The surface this binder covers is an exposed strand edge and the neighboring helix face of a sensor histidine kinase from Aliarcobacter cryaerophilus.

Target sequence: MCLENQLKQALINILINAKDAIKNNNIENGEIFISVKKNKSSVEILIEDNGGGIADKEILKSIFYIYFTTKKESHGTGIGLYMTKIIIEQNLGGKIKAKNQNNGLKFKIKLPILTI

Starting minibinder, 66 residues: MSYEEEKEEYFEGPNGGLVYVLIRIWRDPNNPDDVVLQIRLRIKKENAEDLRKDFEELVEELKKII

The predicted pose of the binder on its target:
């Protein structure tokens, strides 16, 4: 998979995570906000939803890692964010963070220019 | 800094699953590589089942800036 397609997959995984939060928490007027800021040295991508966020701080700390403390069977969602972190940080040389904000989850991605 | 396009309108996405509310693009004419794109999507609960195709098309548009 080329770097361009890996970025596409990572962004799709984040968007699906946002949609799933909106659906699973029955958010009547679900919203996803996307901001891309590009300058000469980097690209910053923000993806924020109003899907309720993650109230459990231990789960929030773990969203980018394979779940080792949960007894639930995988539904593919947790693996998607794990792969997203691998793609962003190891393959594309960037950084990804997430936090609760505005009754939802906000992802911040920073990439060096010339990744694509 | 100047805005190339700003649109706030209620319209349905290409596959019927997303509603686009705000699209804003601007570039600095003195630094043409400096670009900001902002998009706000509305997701109706009845349309939240399968949005993968809509997201794929959205990401193709985002990649044009990235």
């Amino acid at each position: 998979m080329c770097l361009e397609n890996q970025l596409k997959q990572a962004l799709i995984n984040i968007l699906i995570n946002a949609k799933d939060a909106i659906k699973n928490n029955n958010i009547e007027n679900g919203e996803i906000f996307i901001s891309v800021k590009k300058n000469k040295s980097s690209v910053e991508i923000l993806i924020e939803d109003n899907g309720g966020g993650i109230a459990d701080k231990e789960i929030l700390k773990s969203i980018f890692y394979i779940y080792f403390t949960t007894k639930k069977e995988s539904h593919g969602t947790g693996i998607g964010l794990y792969m997203t972190k691998i793609i962003i940080e190891q393959n594309l040389g960037g950084k990804i963070k997430a936090k609760n904000q505005n009754n939802g989850l906000k992802f911040k991605i920073k990439l060096p220019i010339l990744t694509i | 800094m100047s805005y190339e396009e700003e649109k706030e309108e209620y319209f349905e996405g290409p596959n019927g699953g997303l509603v686009y509310v705000l699209i804003r693009i601007w570039r600095d004419p003195n630094n043409p590589d400096d670009v900001v794109l902002q998009i706000r999507l509305r997701i109706k609960k009845e349309n939240a089942e399968d949005l993968r195709k809509d997201f794929e098309e959205l990401v193709e548009e985002l990649k044009k800036i990235i």

The binder's third strand pairs with that edge through backbone hydrogen bonds, and the following loop lies along the helix. All structures and effects of edits are computed, not measured. Each design modifies the template, the best sequence so far. Residues are the binder's unless marked as the target's.

Should the strand edits p.Leu37Glu, p.Arg40Leu and p.Leu41Ser go forward?

Prediction: No; they seem to undermine binding severely. In the template, Leu37 pairs with target Val36, Arg40 rests against target Glu31 and Phe33, and Leu41 against target Ile32. The variant cannot be placed reliably, so lost hydrophobic contact is only a possible cause.

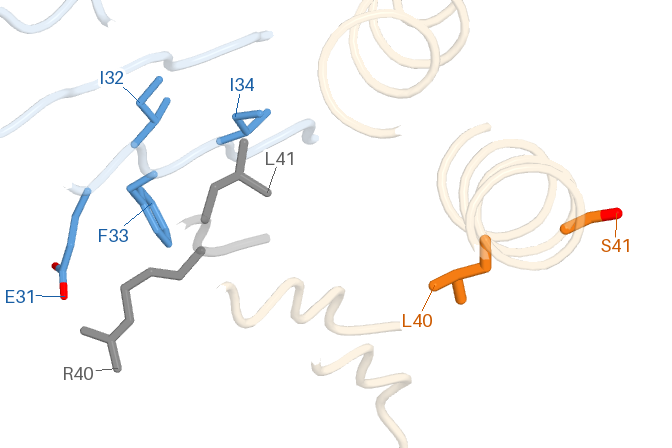
Edits p.Leu41Ser and p.Arg40Leu, overlaid on the template's pose near target Glu31 to Ile34, with old side chains gray, new ones orange and target residues blue. These views use one predicted model apiece and draw its polar contacts as dashes; the text follows the consensus of the predictions, so the two can differ.

Do the loop edits p.Leu51Asn and p.Glu60Asn leave binding intact?

Prediction: Yes, essentially untouched, and the template stays. Position 51 now only grazes target Lys19, and position 60 loses its salt bridge to target Lys8, suggesting that neither contact is essential.

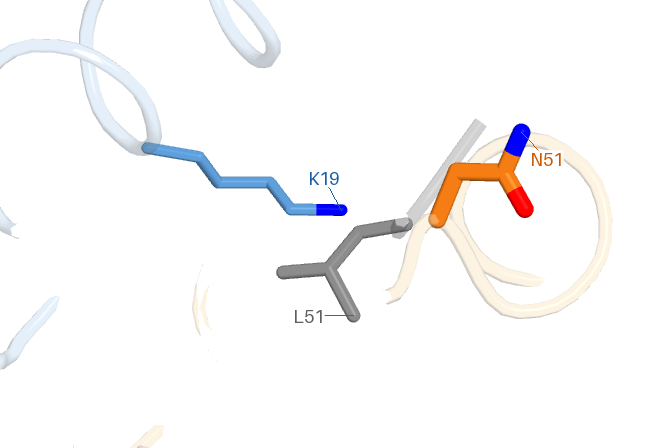
Edit p.Leu51Asn beside target Lys19.

If the budget covers only improvements, does p.Asn31Asp with p.Ile39Leu qualify?

Prediction: It doesn't; binding is flat. Leu39 keeps the backbone bond to target Ile34, as suits a conservative strand swap, while loop position 31 goes from no stable contact to brushing target Lys40.

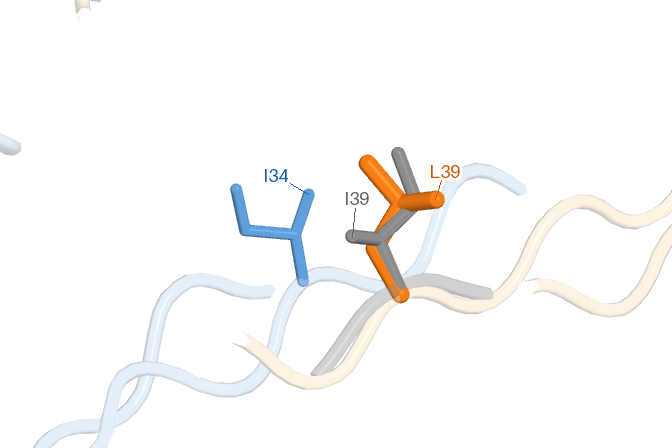
Edit p.Ile39Leu beside target Ile34.

What's the verdict on p.Asp33Glu with p.Leu62Asp?

Prediction: Unfavorable, with much weaker binding. In the template's loops, Asp33 skims target Lys38 and Asn39, while Leu62 lies against target Ile34. No dependable arrangement emerges for the variant, but a charge against that hydrophobic side chain is plausibly costly.

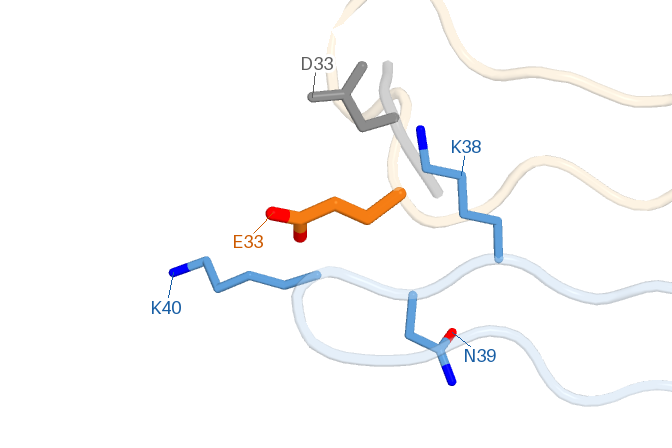
Edit p.Asp33Glu near target Lys38, Asn39 and Lys40.

Should p.Ile43Asn and p.Leu51Phe enter the next round?

Prediction: No; they seem to weaken binding greatly. Asn43 keeps the strand's backbone bond to target Gly30 but loses isoleucine's packing against target Lys19 and Ile32. Position 51 moves from target Lys19 to Ile32, which binder Leu41 no longer packs against. A polar residue at 43 may suit this greasy patch poorly.

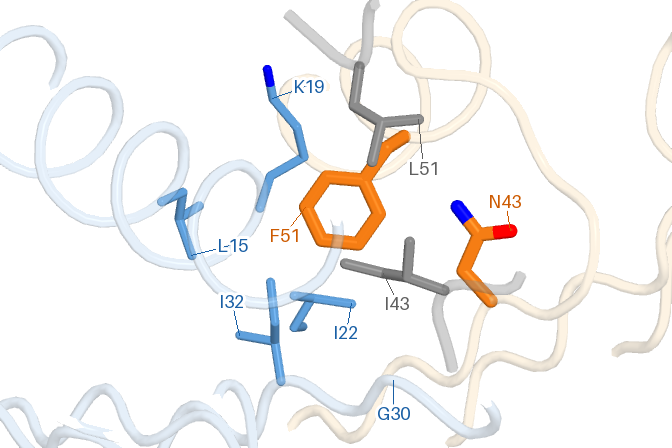
Edits p.Ile43Asn and p.Leu51Phe near target Lys19, Gly30 and Ile32.

Does binding survive the strand edits p.Ile39Trp, p.Arg42Ser and p.Ile43Leu intact?

Prediction: No, it is impaired. Trp39 adds packing against target Ile34, but Ser42 forfeits the salt bridge to target Glu31, and Leu43 retains only its backbone bond. Those losses may outweigh the gain.

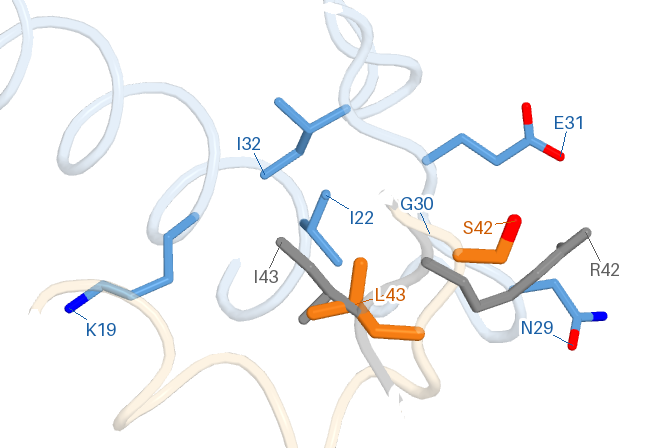
Edits p.Ile43Leu and p.Arg42Ser near target Lys19, Gly30, Glu31 and Ile32.

Does p.Asp34Asn with p.Leu41Phe qualify as an improvement?

Prediction: It doesn't; binding stays level. Loop position 34 loosens its contact with target Asn39. Phe41 preserves both the backbone bond and the packing with target Ile32, so another large hydrophobic residue appears acceptable there, even as Ile43 slips off target Lys19 and Ile32.

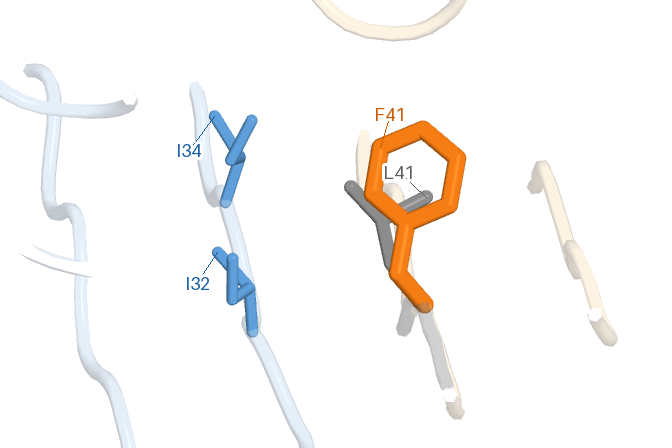
Edit p.Leu41Phe beside target Ile32 and Ile34.

How does binding fare with the loop edits p.Lys45Gln and p.Leu58His?

Prediction: Unfavorably; it weakens. Gln45 trades a salt bridge with target Glu28 for hydrogen bonds to target Asn26 and the target backbone at Lys23. His58 loses leucine's hydrophobic contact with target Ile34. Either change could be responsible.

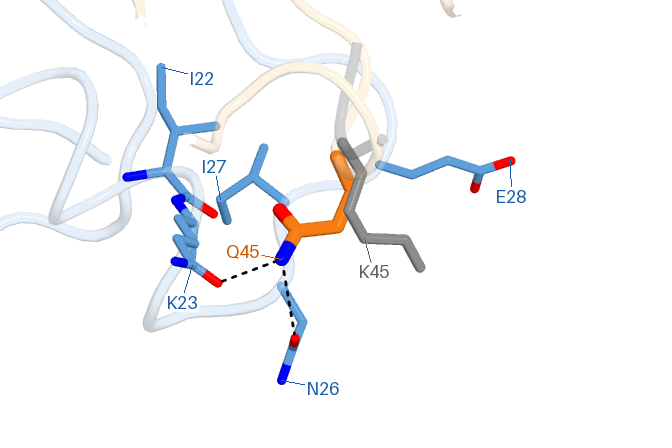
Edit p.Lys45Gln near target Lys23, Asn26 and Glu28.

Should p.Asn31Val, p.Leu41Gly and p.Arg42Ala be carried forward?

Prediction: No; binding seems to fall sharply. Position 31 still makes no lasting contact. Gly41 keeps its backbone bond but has no side chain to cover target Ile32, and Ala42 cannot form the salt bridge to target Glu31. Strand pairing alone appears insufficient.

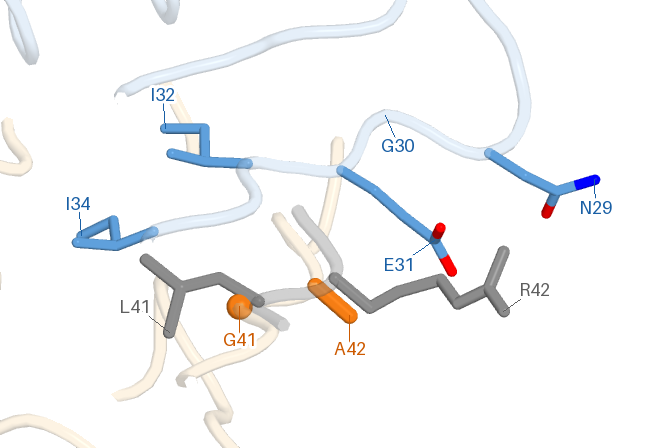
Edits p.Leu41Gly and p.Arg42Ala near target Glu31, Ile32 and Ile34.

Do p.Leu41Arg, p.Glu49Asp and p.Arg52Lys preserve binding?

Prediction: No, they impair it severely. In the template's loop, Glu49 forms a salt bridge with target Lys23, and Arg52 only skims the helix. The variant's placement is uncertain, but a charge replacing Leu41 against target Ile32 is a reasonable suspect.

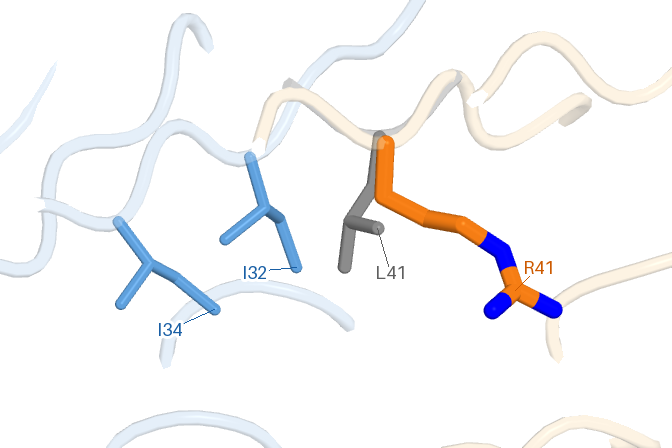
Edit p.Leu41Arg beside target Ile32 and Ile34.

With room only for improvements, does p.Asp33Glu with p.Phe55Tyr qualify?

Prediction: It qualifies; binding goes up, and this design becomes the template. Glu33 reaches target Lys40, whereas Tyr55 merely brushes target Leu15, giving up phenylalanine's packing against target Leu15, Ile16, Lys19 and Ile32. Elsewhere, Leu51 settles against target Leu15 and Leu37 against target Val36. These mixed changes do not clearly explain the gain.

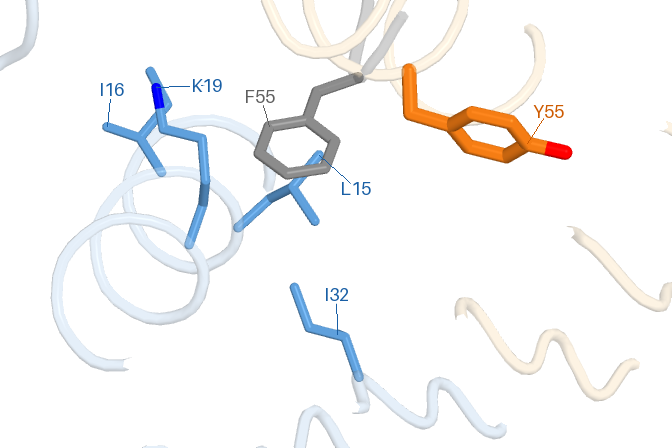
Edit p.Phe55Tyr near target Leu15, Ile16, Lys19 and Ile32.

What's the verdict on the loop edits p.Tyr55Met, p.Glu61Val and p.Ile66Val?

Prediction: Unfavorable, with far weaker binding. Met55 gains packing against target Leu15 and Lys19, and Val66 against target Leu7, Val43 and Ile45. However, Val61 loses glutamate's contacts with target Glu4 and Lys8, the binder shifts, and Ile43 no longer pairs with target Gly30. The added packing apparently cannot compensate.

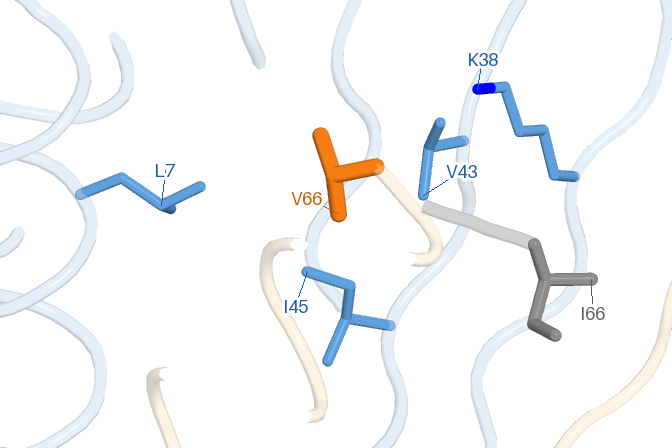
Edit p.Ile66Val near target Leu7, Lys38, Val43 and Ile45, with the template overlaid on the new pose.

Do the loop edits p.Glu57Met and p.Glu61Gln belong in the next round?

Prediction: No; they seem to undermine binding. Glu57's salt bridge to target Lys8 disappears, as does Glu61's contact with target Glu4 and Lys8. Neither neutral replacement engages the target steadily, suggesting that negative charge near this lysine helps.

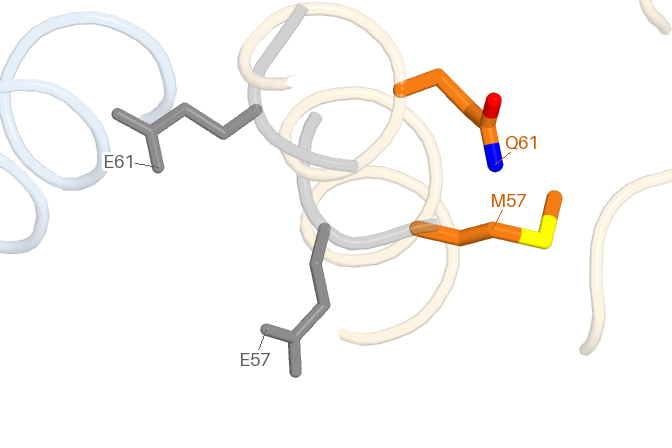
Edits p.Glu61Gln and p.Glu57Met, with the template overlaid on the new pose and no target residue near enough to draw.

Do p.Ile43Val, p.Lys45Arg and p.Leu58Glu leave binding intact?

Prediction: No, they impair it. Arg45 broadens contact with the target loop from Asn26 to Glu28, but the smaller Val43 no longer reaches target Ile32. Glu58 abandons leucine's contacts with target Leu11 and Ile12, a hydrophobic surface unlikely to welcome a charge.

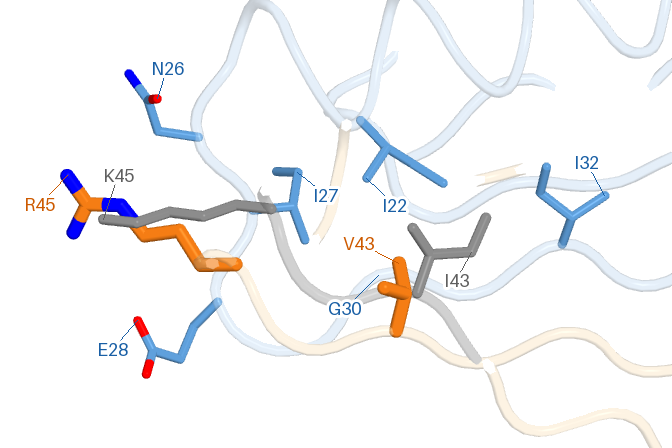
Edits p.Lys45Arg and p.Ile43Val near target Asn26, Ile27, Glu28, Gly30 and Ile32.

Would p.Val35Ala with p.Glu61Arg earn a place in a budget reserved for gains?

Prediction: It wouldn't; binding goes down. Ala35 keeps the strand's backbone bond to target Lys38 but loses valine's packing there. Arg61 leaves target Glu4 and Lys8, perhaps repelled by the lysine. The two effects cannot be separated.

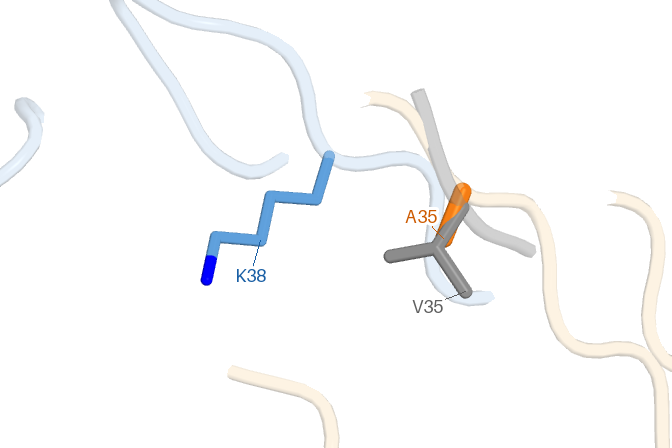
Edit p.Val35Ala beside target Lys38.

What's the binding verdict on p.Gln38His, p.Ile43Phe and p.Glu49Asp?

Prediction: Favorable, with stronger binding, and this design becomes the template. His38 lies against target Phe33 and Ser35, as glutamine does. Phe43 keeps its backbone bond and extends its packing from target Ile32 to Ile22 and Gly30, while Asp49 gives a disengaged position a salt bridge to target Lys23. Fuller packing between helix and strand may help, as may charge pairing, including Lys45's restored bridge to target Glu28.

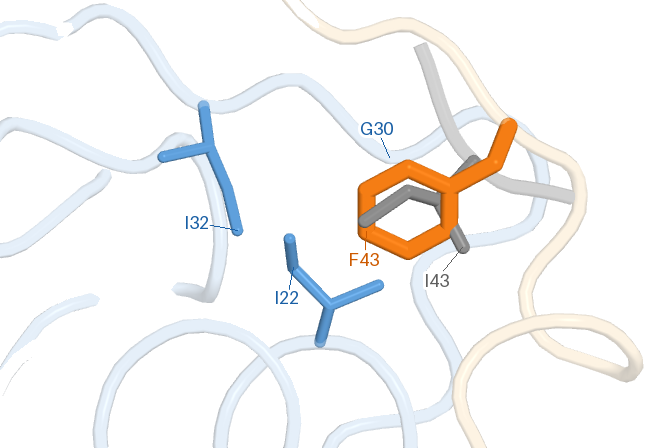
Edit p.Ile43Phe among target Ile22, Gly30 and Ile32.

Should p.Val35Leu and p.Lys45Arg go forward?

Prediction: Optional; binding seems unaffected, so the template stays. Leu35 maintains the backbone bond to target Lys38. Arg45 loses the hydrogen bond to target Asn26 and the salt bridge to target Glu28, but still lies along that loop and adds contact with target Lys23, perhaps an even trade.

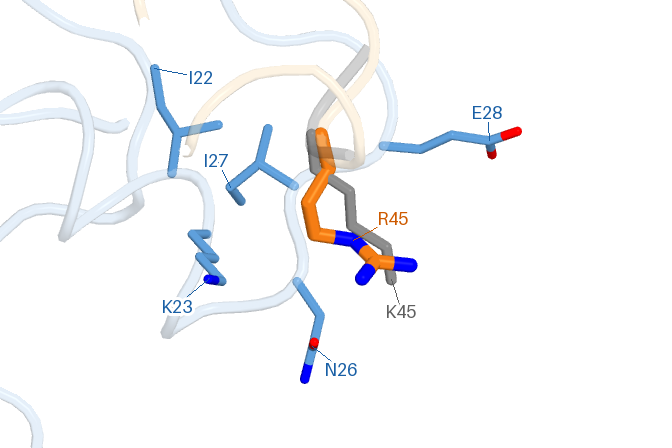
Edit p.Lys45Arg near target Lys23, Asn26, Ile27 and Glu28.

The best design overall carries p.Asp33Glu, p.Gln38His, p.Ile43Phe, p.Glu49Asp and p.Phe55Tyr. Its interface is modelled with confidence, and it is predicted to bind far better than the starting design.

Final sequence: MSYEEEKEEYFEGPNGGLVYVLIRIWRDPNNPEDVVLHIRLRFKKENADDLRKDYEELVEELKKII

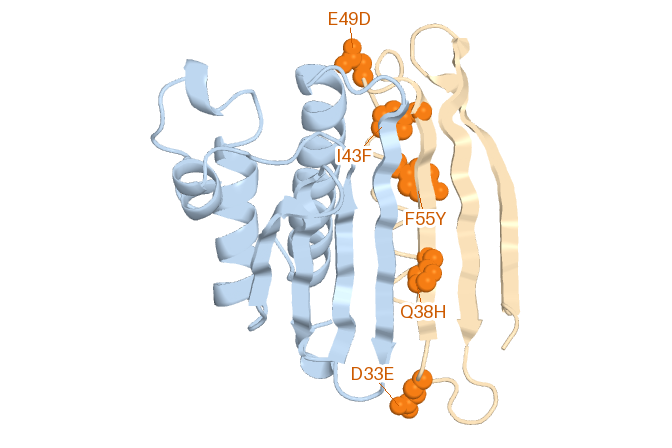
The final complex, with the target pale blue, the binder pale orange and side chains that differ from the start as orange spheres.

So what does this target want? The predictions favor a strand whose positions 35, 37, 39, 41 and 43 pair with the target's backbone from Lys38 to Gly30. They favor large hydrophobic side chains over target Ile32: leucine or phenylalanine at 41 and, in the best design, phenylalanine at 43. Leucines at 58 and 62 cover further hydrophobic surface. Around this core, they favor complementary charges: Arg42 for target Glu31, lysine or arginine at 45 by target Glu28, Asp49 for target Lys23, and glutamates at 57 and 61 near target Lys8.

Because the edits always come in groups, each preference is an inference. With that caution, the predictions argue against tiny or polar residues at 41, asparagine, leucine or valine at 43, shortening Arg42, polar or charged residues at 58 and 62, and replacing Glu61.